Researcher: The target is the (S)-ureidoglycine aminohydrolase cupin domain-containing protein from Mycobacteriaceae.

Target sequence: MQSAFAQDDDLMDSPIDPSWVIEGQPRARSRRWHTSGDSAVEFYIWDCSAGTFDWTFSSEEAVHIVAGEVRIGDPQTGIWLRPGDSAVFAAGTTHRWHVPDYVRKHATLRSPLPRMLIRAGRFATRVGRRLAAGSGRMTH

Starting minibinder: LIKIIVAFLIMLTEYRIARYGLSAQENRHMGDIAAAKRDEATVRRLQRRLRRLERLQRALYAA

Co-folded model of the target and the binder:
Amino acid sequence: MQSAFAQDDDLMDSPIDPSWVIEGQPRARSRRWHTSGDSAVEFYIWDCSAGTFDWTFSSEEAVHIVAGEVRIGDPQTGIWLRPGDSAVFAAGTTHRWHVPDYVRKHATLRSPLPRMLIRAGRFATRVGRRLAAGSGRMTH
Amino acid sequence: LIKIIVAFLIMLTEYRIARYGLSAQENRHMGDIAAAKRDEATVRRLQRRLRRLERLQRALYAA
């Protein structure tokens, strides 16, 4: 069993790209605490001090807030994430993060399979069900 | 034969986009900005290649 706790404090400095910073001097830290057995999924603890920045997600990321808070988006249209809240950020998207004081998240990164491989697998499964149904139900 | 080769190249390109995209985000989480930028540039190059391959595939099936 692998676990991560909200109070873990052995995080390493993880500087945010200065060109992404809008306001303040946010200082982030992170630690990867698990990689799945097939290496397709990675799990991080991440925290950040006060600041505003744009984060571009090059991979799909699921986020669970465990401490503090963050606003995603503009002040008038954005949403606040607080402890217990979750979000999923799609690959290829950019989102504004506003941290008024502090935020800590547990993040999950997943490398999706290529679309063609997924499509081929879904087709094979559908064909297999049809063949099984056909052979088991020759007549009504 | 050509349709099968193009479909394979599309699949390979999609896999590489996903792999380099995950690597970039790993590097961003670990604060290695230079490595992340290299990975992101590779993703952009592969995305251009993917668009060309997808155009070719559509042309092959329209003929």
């Amino acid at each position: 069993m692998q676990s991560a706790f909200a109070q873990d404090d052995d995080l390493m400095d993880s500087p945010i790209d200065p060109s992404w910073v809008i306001e303040g001097q946010p200082r982030a830290r992170s630690r990867r605490w698990h990689t799945s057995g097939d290496s397709a999924v990675e799990f991080y603890i991440w925290d950040c001090s006060a600041g505003t920045f744009d984060w571009t997600f090059s991979s799909e990321e699921a986020v669970h807030i465990v401490a503090g808070e963050v606003r995603i988006g503009d002040p008038q249209t954005g949403i606040w994430l607080r402890p217990g809240d979750s979000a999923v950020f799609a690959a290829g998207t950019t989102h504004r993060w506003h941290v008024p004081d502090y935020v800590r998240k547990h993040a999950t990164l997943r490398s999706p399979l290529p679309r063609m491989l997924i499509r081929a697998g879904r087709f094979a499964t559908r064909v297999g069900r049809r063949l099984a149904a056909g052979s088991g139900r020759m007549t009504h | 034969l050509i349709k099968i080769i193009v479909a394979f190249l599309i699949m390979l390109t999609e896999y590489r986009i996903a792999r380099y995209g995950l690597s970039a985000q790993e590097n961003r989480h670990m604060g290695d900005i230079a490595a992340a930028k290299r990975d992101e540039a590779t993703v952009r190059r592969l995305q251009r290649r993917l668009r060309r391959l997808e155009r070719l595939q559509r042309a092959l099936y329209a003929a």

Modeller: All structures and binding outcomes here are computed predictions, not assay measurements.

Researcher: The first step is M11Y+I33R, a replacement in each binder helix. What happens?

Modeller: The pair is predicted to diminish binding sharply, so the start remains the incumbent. Originally, M11 rests against target P114 and I33 against target D17. The variant cannot be placed reliably, and this step alone cannot tell us which replacement is responsible.

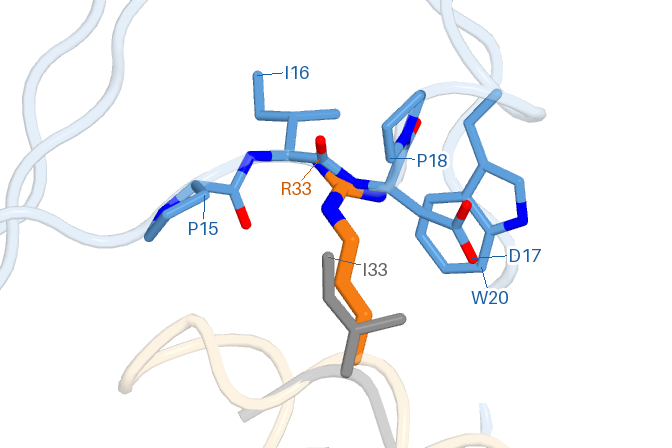
I33R overlaid on the earlier pose, with the old side chain gray, the new one orange and target residues, including D17 and W20, blue. Here and below, any dashes link polar atoms that lie close in one sampled model; the text counts only contacts that most of the models share.

Researcher: What about E14L, in helix 1?

Modeller: The modelled interaction is about as strong, and the incumbent stays. E14 touches target P114 and engages target R115 through a salt bridge and a hydrogen bond to its backbone. Leucine keeps no lasting contact, so these links look dispensable, although a new hydrogen bond from binder H29 to target K105 may compensate.

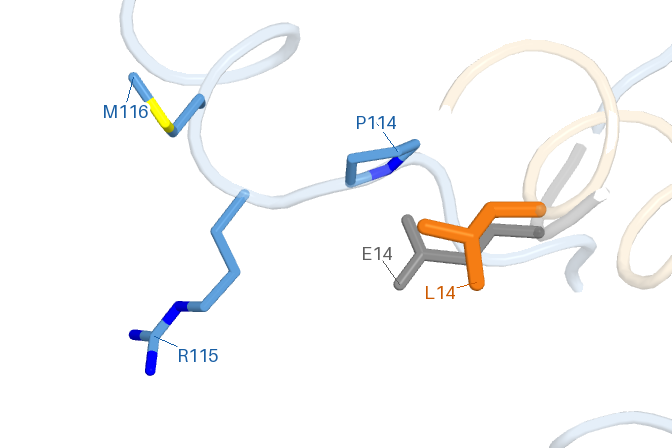
E14L beside target P114, R115 and M116.

Researcher: And R28E, near the end of that helix?

Modeller: The calculation disfavors it. R28 lies against target W20 and W55 and forms a salt bridge with target D17. The variant has no dependable pose, but glutamate would plausibly repel that aspartate and cover the tryptophans less well.

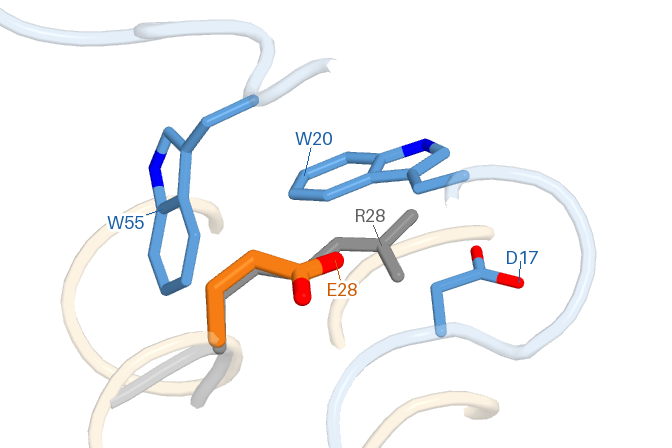
R28E with target D17, W20 and W55.

Researcher: How does A18R+E26G, both in helix 1, fare?

Modeller: It is predicted to boost binding and becomes the incumbent. Like alanine, R18 touches target P112, and its backbone gains a hydrogen bond to target S111, though its charge sits near target R115. Glycine at 26 removes an acid that crowded target E42, probably easing repulsion. Binder R19 also reaches target S39, while backbone bonds to target S58 disappear. Neither replacement can take sole credit.

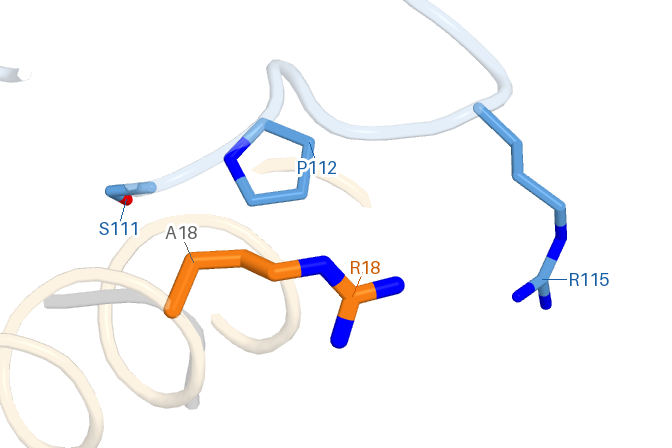
A18R near target S111, P112 and R115.

Researcher: On that background, what does K37R in helix 2 do?

Modeller: Predicted binding holds level, so lysine stays. K37 only grazes target D17, whereas arginine forms a salt bridge with it. Perhaps that adds little because binder R28 already pairs with the same acid.

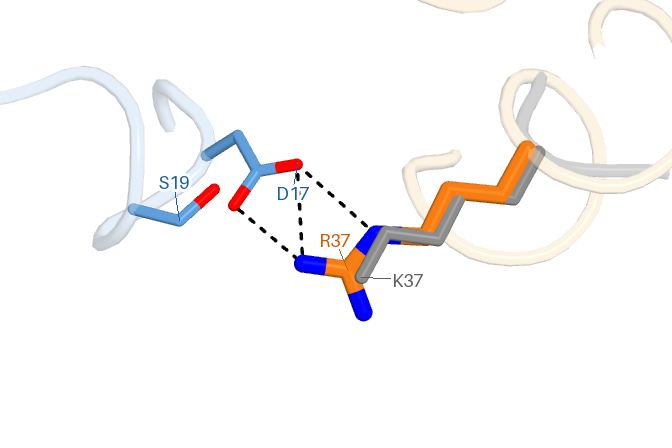
K37R with target D17 and S19.

Researcher: What comes of E14R+E40L, one in each helix?

Modeller: The modelled interaction gets much weaker, with no trustworthy placement. E14 pairs with target R115, while E40 merely brushes target S58. Since leucine was tolerated at 14, repulsion between arginines is a likelier cause than the lost salt bridge, but E40L may contribute.

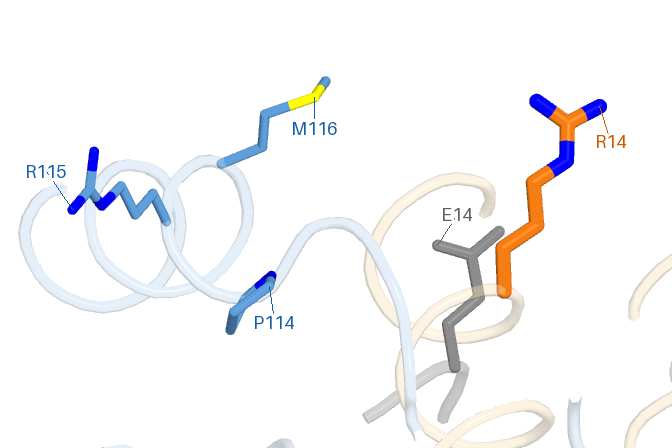
E14R alongside target P114, R115 and M116.

Researcher: And H29R, at the end of helix 1?

Modeller: It is predicted to diminish binding. Histidine nestles among target Y44, W46 and L109 and hydrogen-bonds to target E61 and K105. Arginine keeps aromatic contacts and gains a salt bridge to E61, but leaves L109 and brings positive charge near K105. A pocket holding both charges may suit a neutral polar ring better.

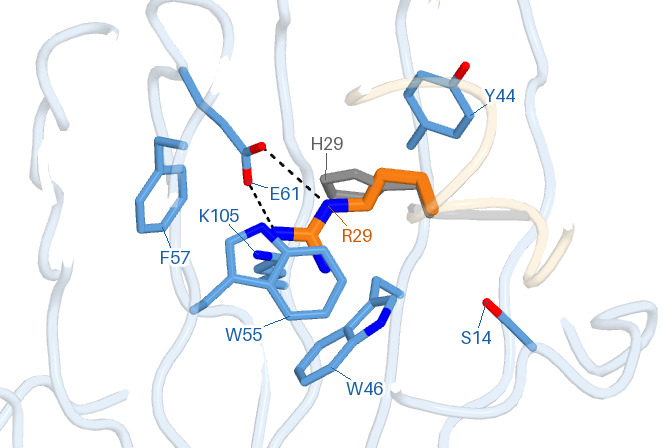
H29R among target Y44, W46, W55, E61 and K105.

Researcher: How about K37G, back in helix 2?

Modeller: The calculation has no real preference, and the incumbent stands. Glycine gives up lysine's faint contact with target D17. Together with K37R, this suggests that position 37 contributes little.

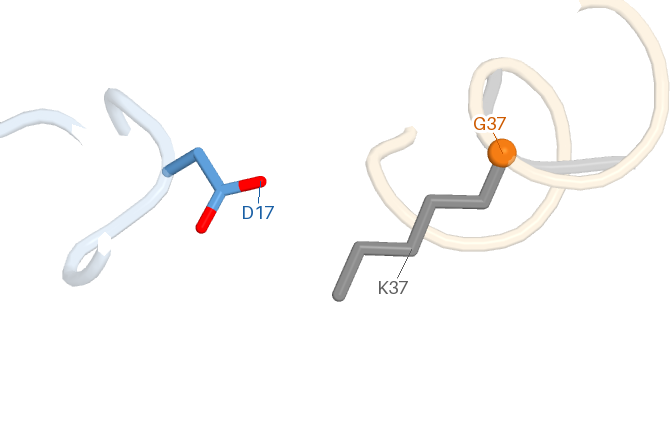
K37G near target D17.

Researcher: What does L22Q do in helix 1?

Modeller: The modelled interaction weakens. Leucine fits against target A40, E42, L109, R110 and S111. Glutamine hydrogen-bonds to S111 and the A40 backbone but loses most of that packing, and binder R19 leaves target S39. The new bonds apparently cannot repay the lost nonpolar contact.

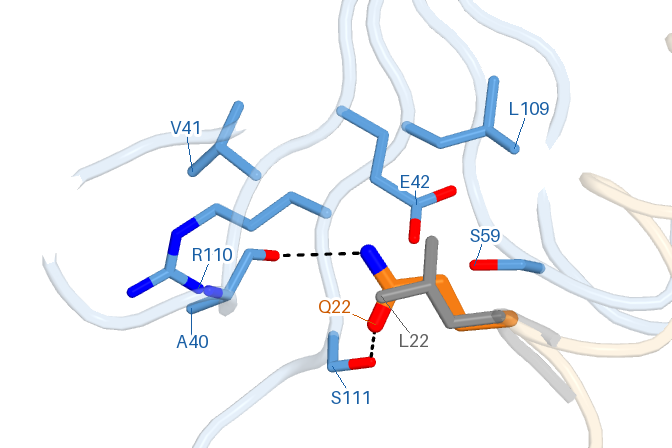
L22Q with target A40, E42, L109, R110 and S111.

Researcher: And Q25S, one turn along?

Modeller: The calculation favors it, and it joins A18R+E26G in the incumbent. Glutamine contacts target F57 and L109 and hydrogen-bonds to target E61 and the S58 backbone. Serine retains L109 and bonds to target S59 instead, while binder H29 gains contact with target W55. The smaller side chain may let the histidine settle more snugly.

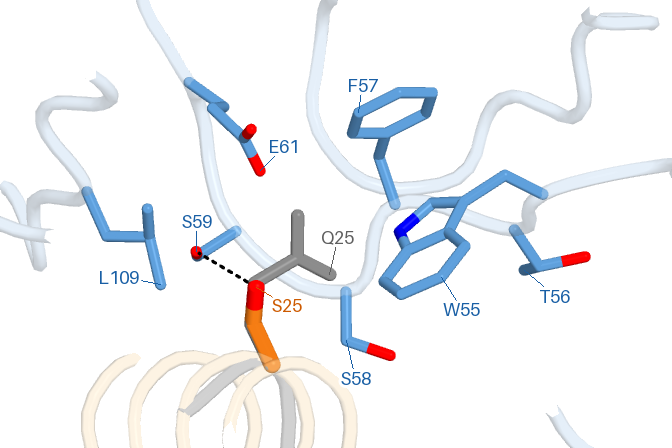
Q25S amid target W55, F57, S58, S59, E61 and L109.

Researcher: What follows from R19E, also in helix 1?

Modeller: Binding is predicted to diminish. Arginine leans on target S39 and donates a hydrogen bond to its backbone. Glutamate cannot donate that bond and only skims target S111, which probably explains the loss.

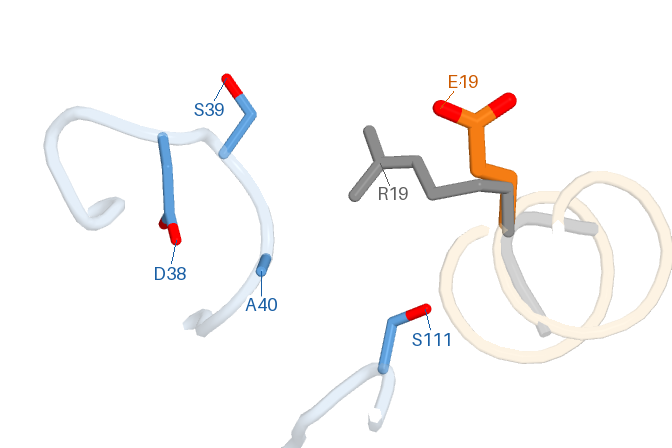
R19E beside target D38, S39, A40 and S111.

Researcher: And R18P, next door?

Modeller: The modelled interaction is essentially unchanged, so arginine remains. Proline preserves the backbone bond to target S111 and the contact with target P112, without placing a charge near target R115. Binder R19 gains hydrogen bonds to target D38 and S111, while binder M11 loses target M116. Proline's tendency to strain helices might offset any benefit.

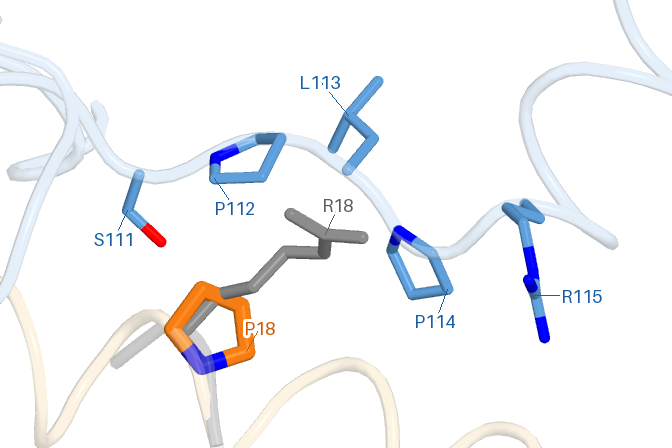
R18P against target S111, P112 and R115.

Researcher: How does S25D+H29Y, both in helix 1, compare?

Modeller: It comes out about even in the calculation and is not kept. Aspartate adds hydrogen bonds to the target backbone at S58 and S59, but approaches the like charge of target E61. Tyrosine keeps histidine's bonds to target E61 and K105, while binder positions 28 and 29 lose target W55. Gains and losses may cancel, and neither replacement is tested alone.

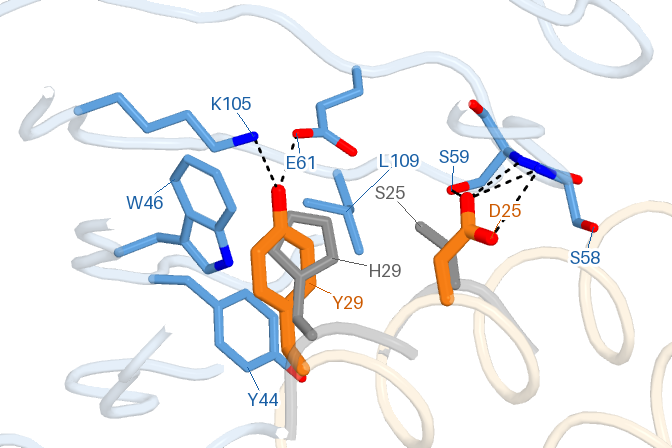
S25D+H29Y with target Y44, W46, S58, S59, E61 and K105.

Researcher: What about R18G?

Modeller: The modelled interaction gets stronger, making this the incumbent. Glycine keeps the backbone bond to target S111, and binder R19 gains one too. Contact with target P112 and the charge near target R115 both go. Proline also removed that charge and gained the R19 bond without benefit, so the contacts don't fully explain this. Glycine may allow a close approach without proline's constraints.

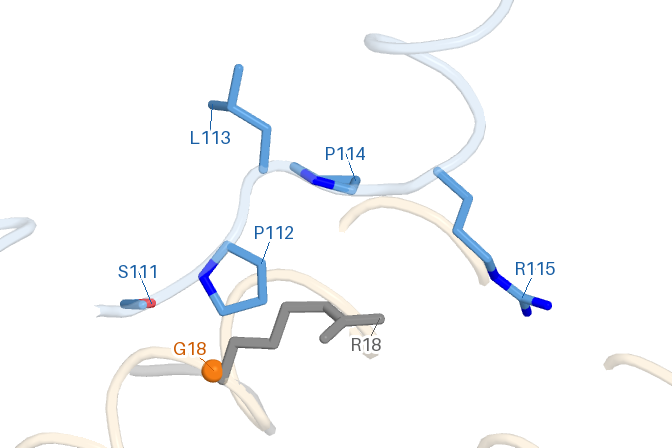
R18G next to target S111, P112 and R115.

Researcher: What does I33R in helix 2 do by itself?

Modeller: Predicted binding hardly moves, and isoleucine is retained. Arginine still lies against target D17 and adds a salt bridge, to no evident advantage, as with K37R. This points toward M11Y as the problem in the first step, although the background has since changed.

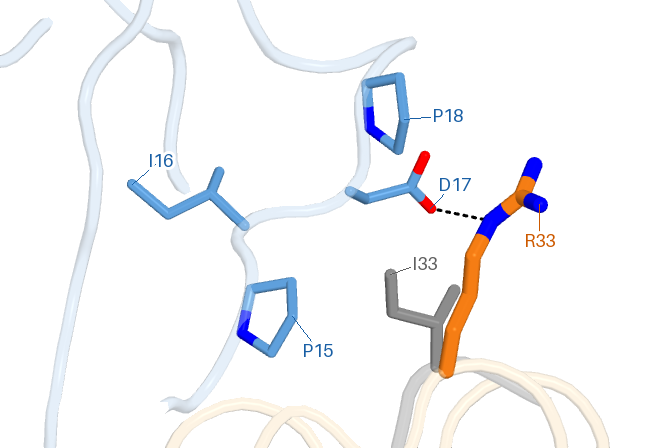
I33R with target P15, I16, D17 and P18.

Researcher: And M11K+E40Q, spanning both helices?

Modeller: The calculation strongly disfavors the pair. M11 sits against target P114 and L117, whereas lysine finds no stable partner. Binder E14 loses contact with P114 and the backbone of target R115, and binder E54 loses its salt bridge to R115. Q40 gains a hydrogen bond to target S58, which glutamate scarcely reached. A charge facing a nonpolar patch is the likely cause, though M11K is not isolated.

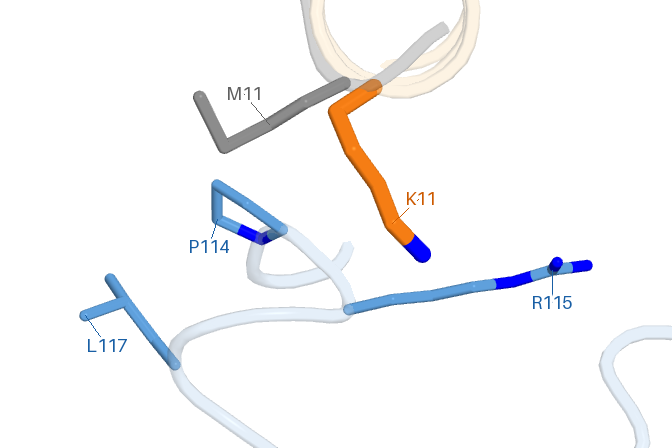
M11K near target P114, R115 and L117.

Researcher: What is the result of L22P, within helix 1?

Modeller: It is predicted to diminish binding greatly. Leucine's broad contact shrinks to target S59 and S111, and binder R19 loses its hold on target S39 and S111. New bonds from binder S25 to the target backbone do not make up for it. Proline probably both underfills the site and distorts the helix.

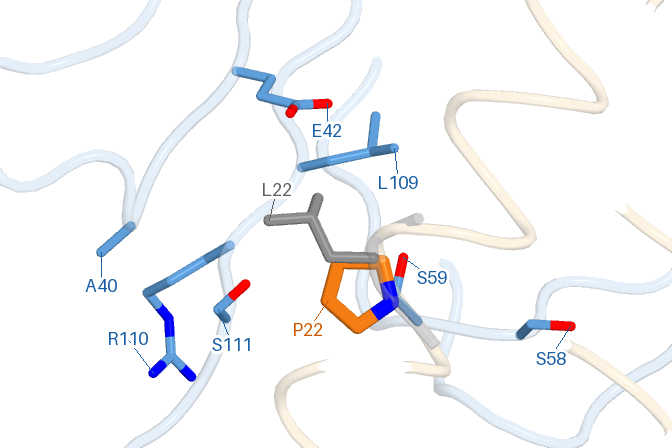
L22P among target A40, E42, S59, L109 and S111.

Researcher: Which design ranks highest overall?

Modeller: The one carrying A18G+Q25S+E26G relative to the start. Its modelled interaction is far stronger than the starting design's, and its interface is predicted with confidence.

Final sequence: LIKIIVAFLIMLTEYRIGRYGLSASGNRHMGDIAAAKRDEATVRRLQRRLRRLERLQRALYAA

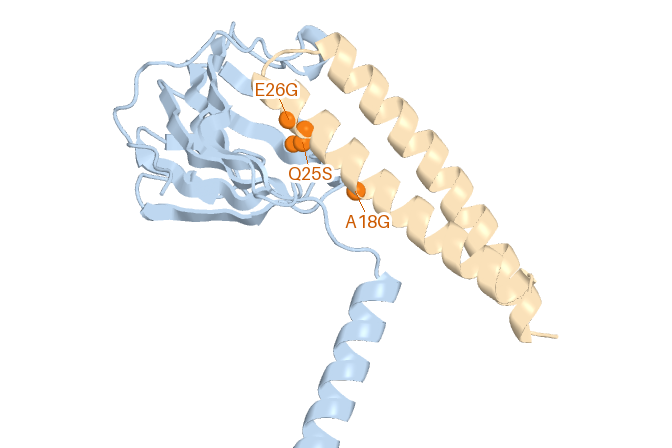
The final complex, with the target pale blue, the binder pale orange and side chains that differ from the start as orange spheres.

Researcher: So what does this target want from a binder?

Modeller: The predictions favor an interface carried mainly by helix 1. They prefer leucine at binder position 22, against the target surface around A40 and L109, and probably methionine at 11, against target P114 and L117, though that evidence comes from paired replacements. Arginine suits binder position 19, beside target S39, and 28, beside target D17, W20 and W55. Binder position 29 suits a polar ring that can lie against target Y44 and W46 while bonding to target E61 and K105: histidine, or tyrosine when accompanied by S25D. Between these anchors, small residues are favored, with glycine at 18, serine at 25 and, less certainly, glycine at 26.

On the binder, the calculation argues against glutamate at 19 or 28, glutamine or proline at 22, and arginine at 29. Tyrosine or lysine at 11 and arginine at 14 are also suspect. Extra salt bridges from 33 or 37 to target D17 bring no predicted gain, so fit at the anchors appears to matter more than added polar contacts around them.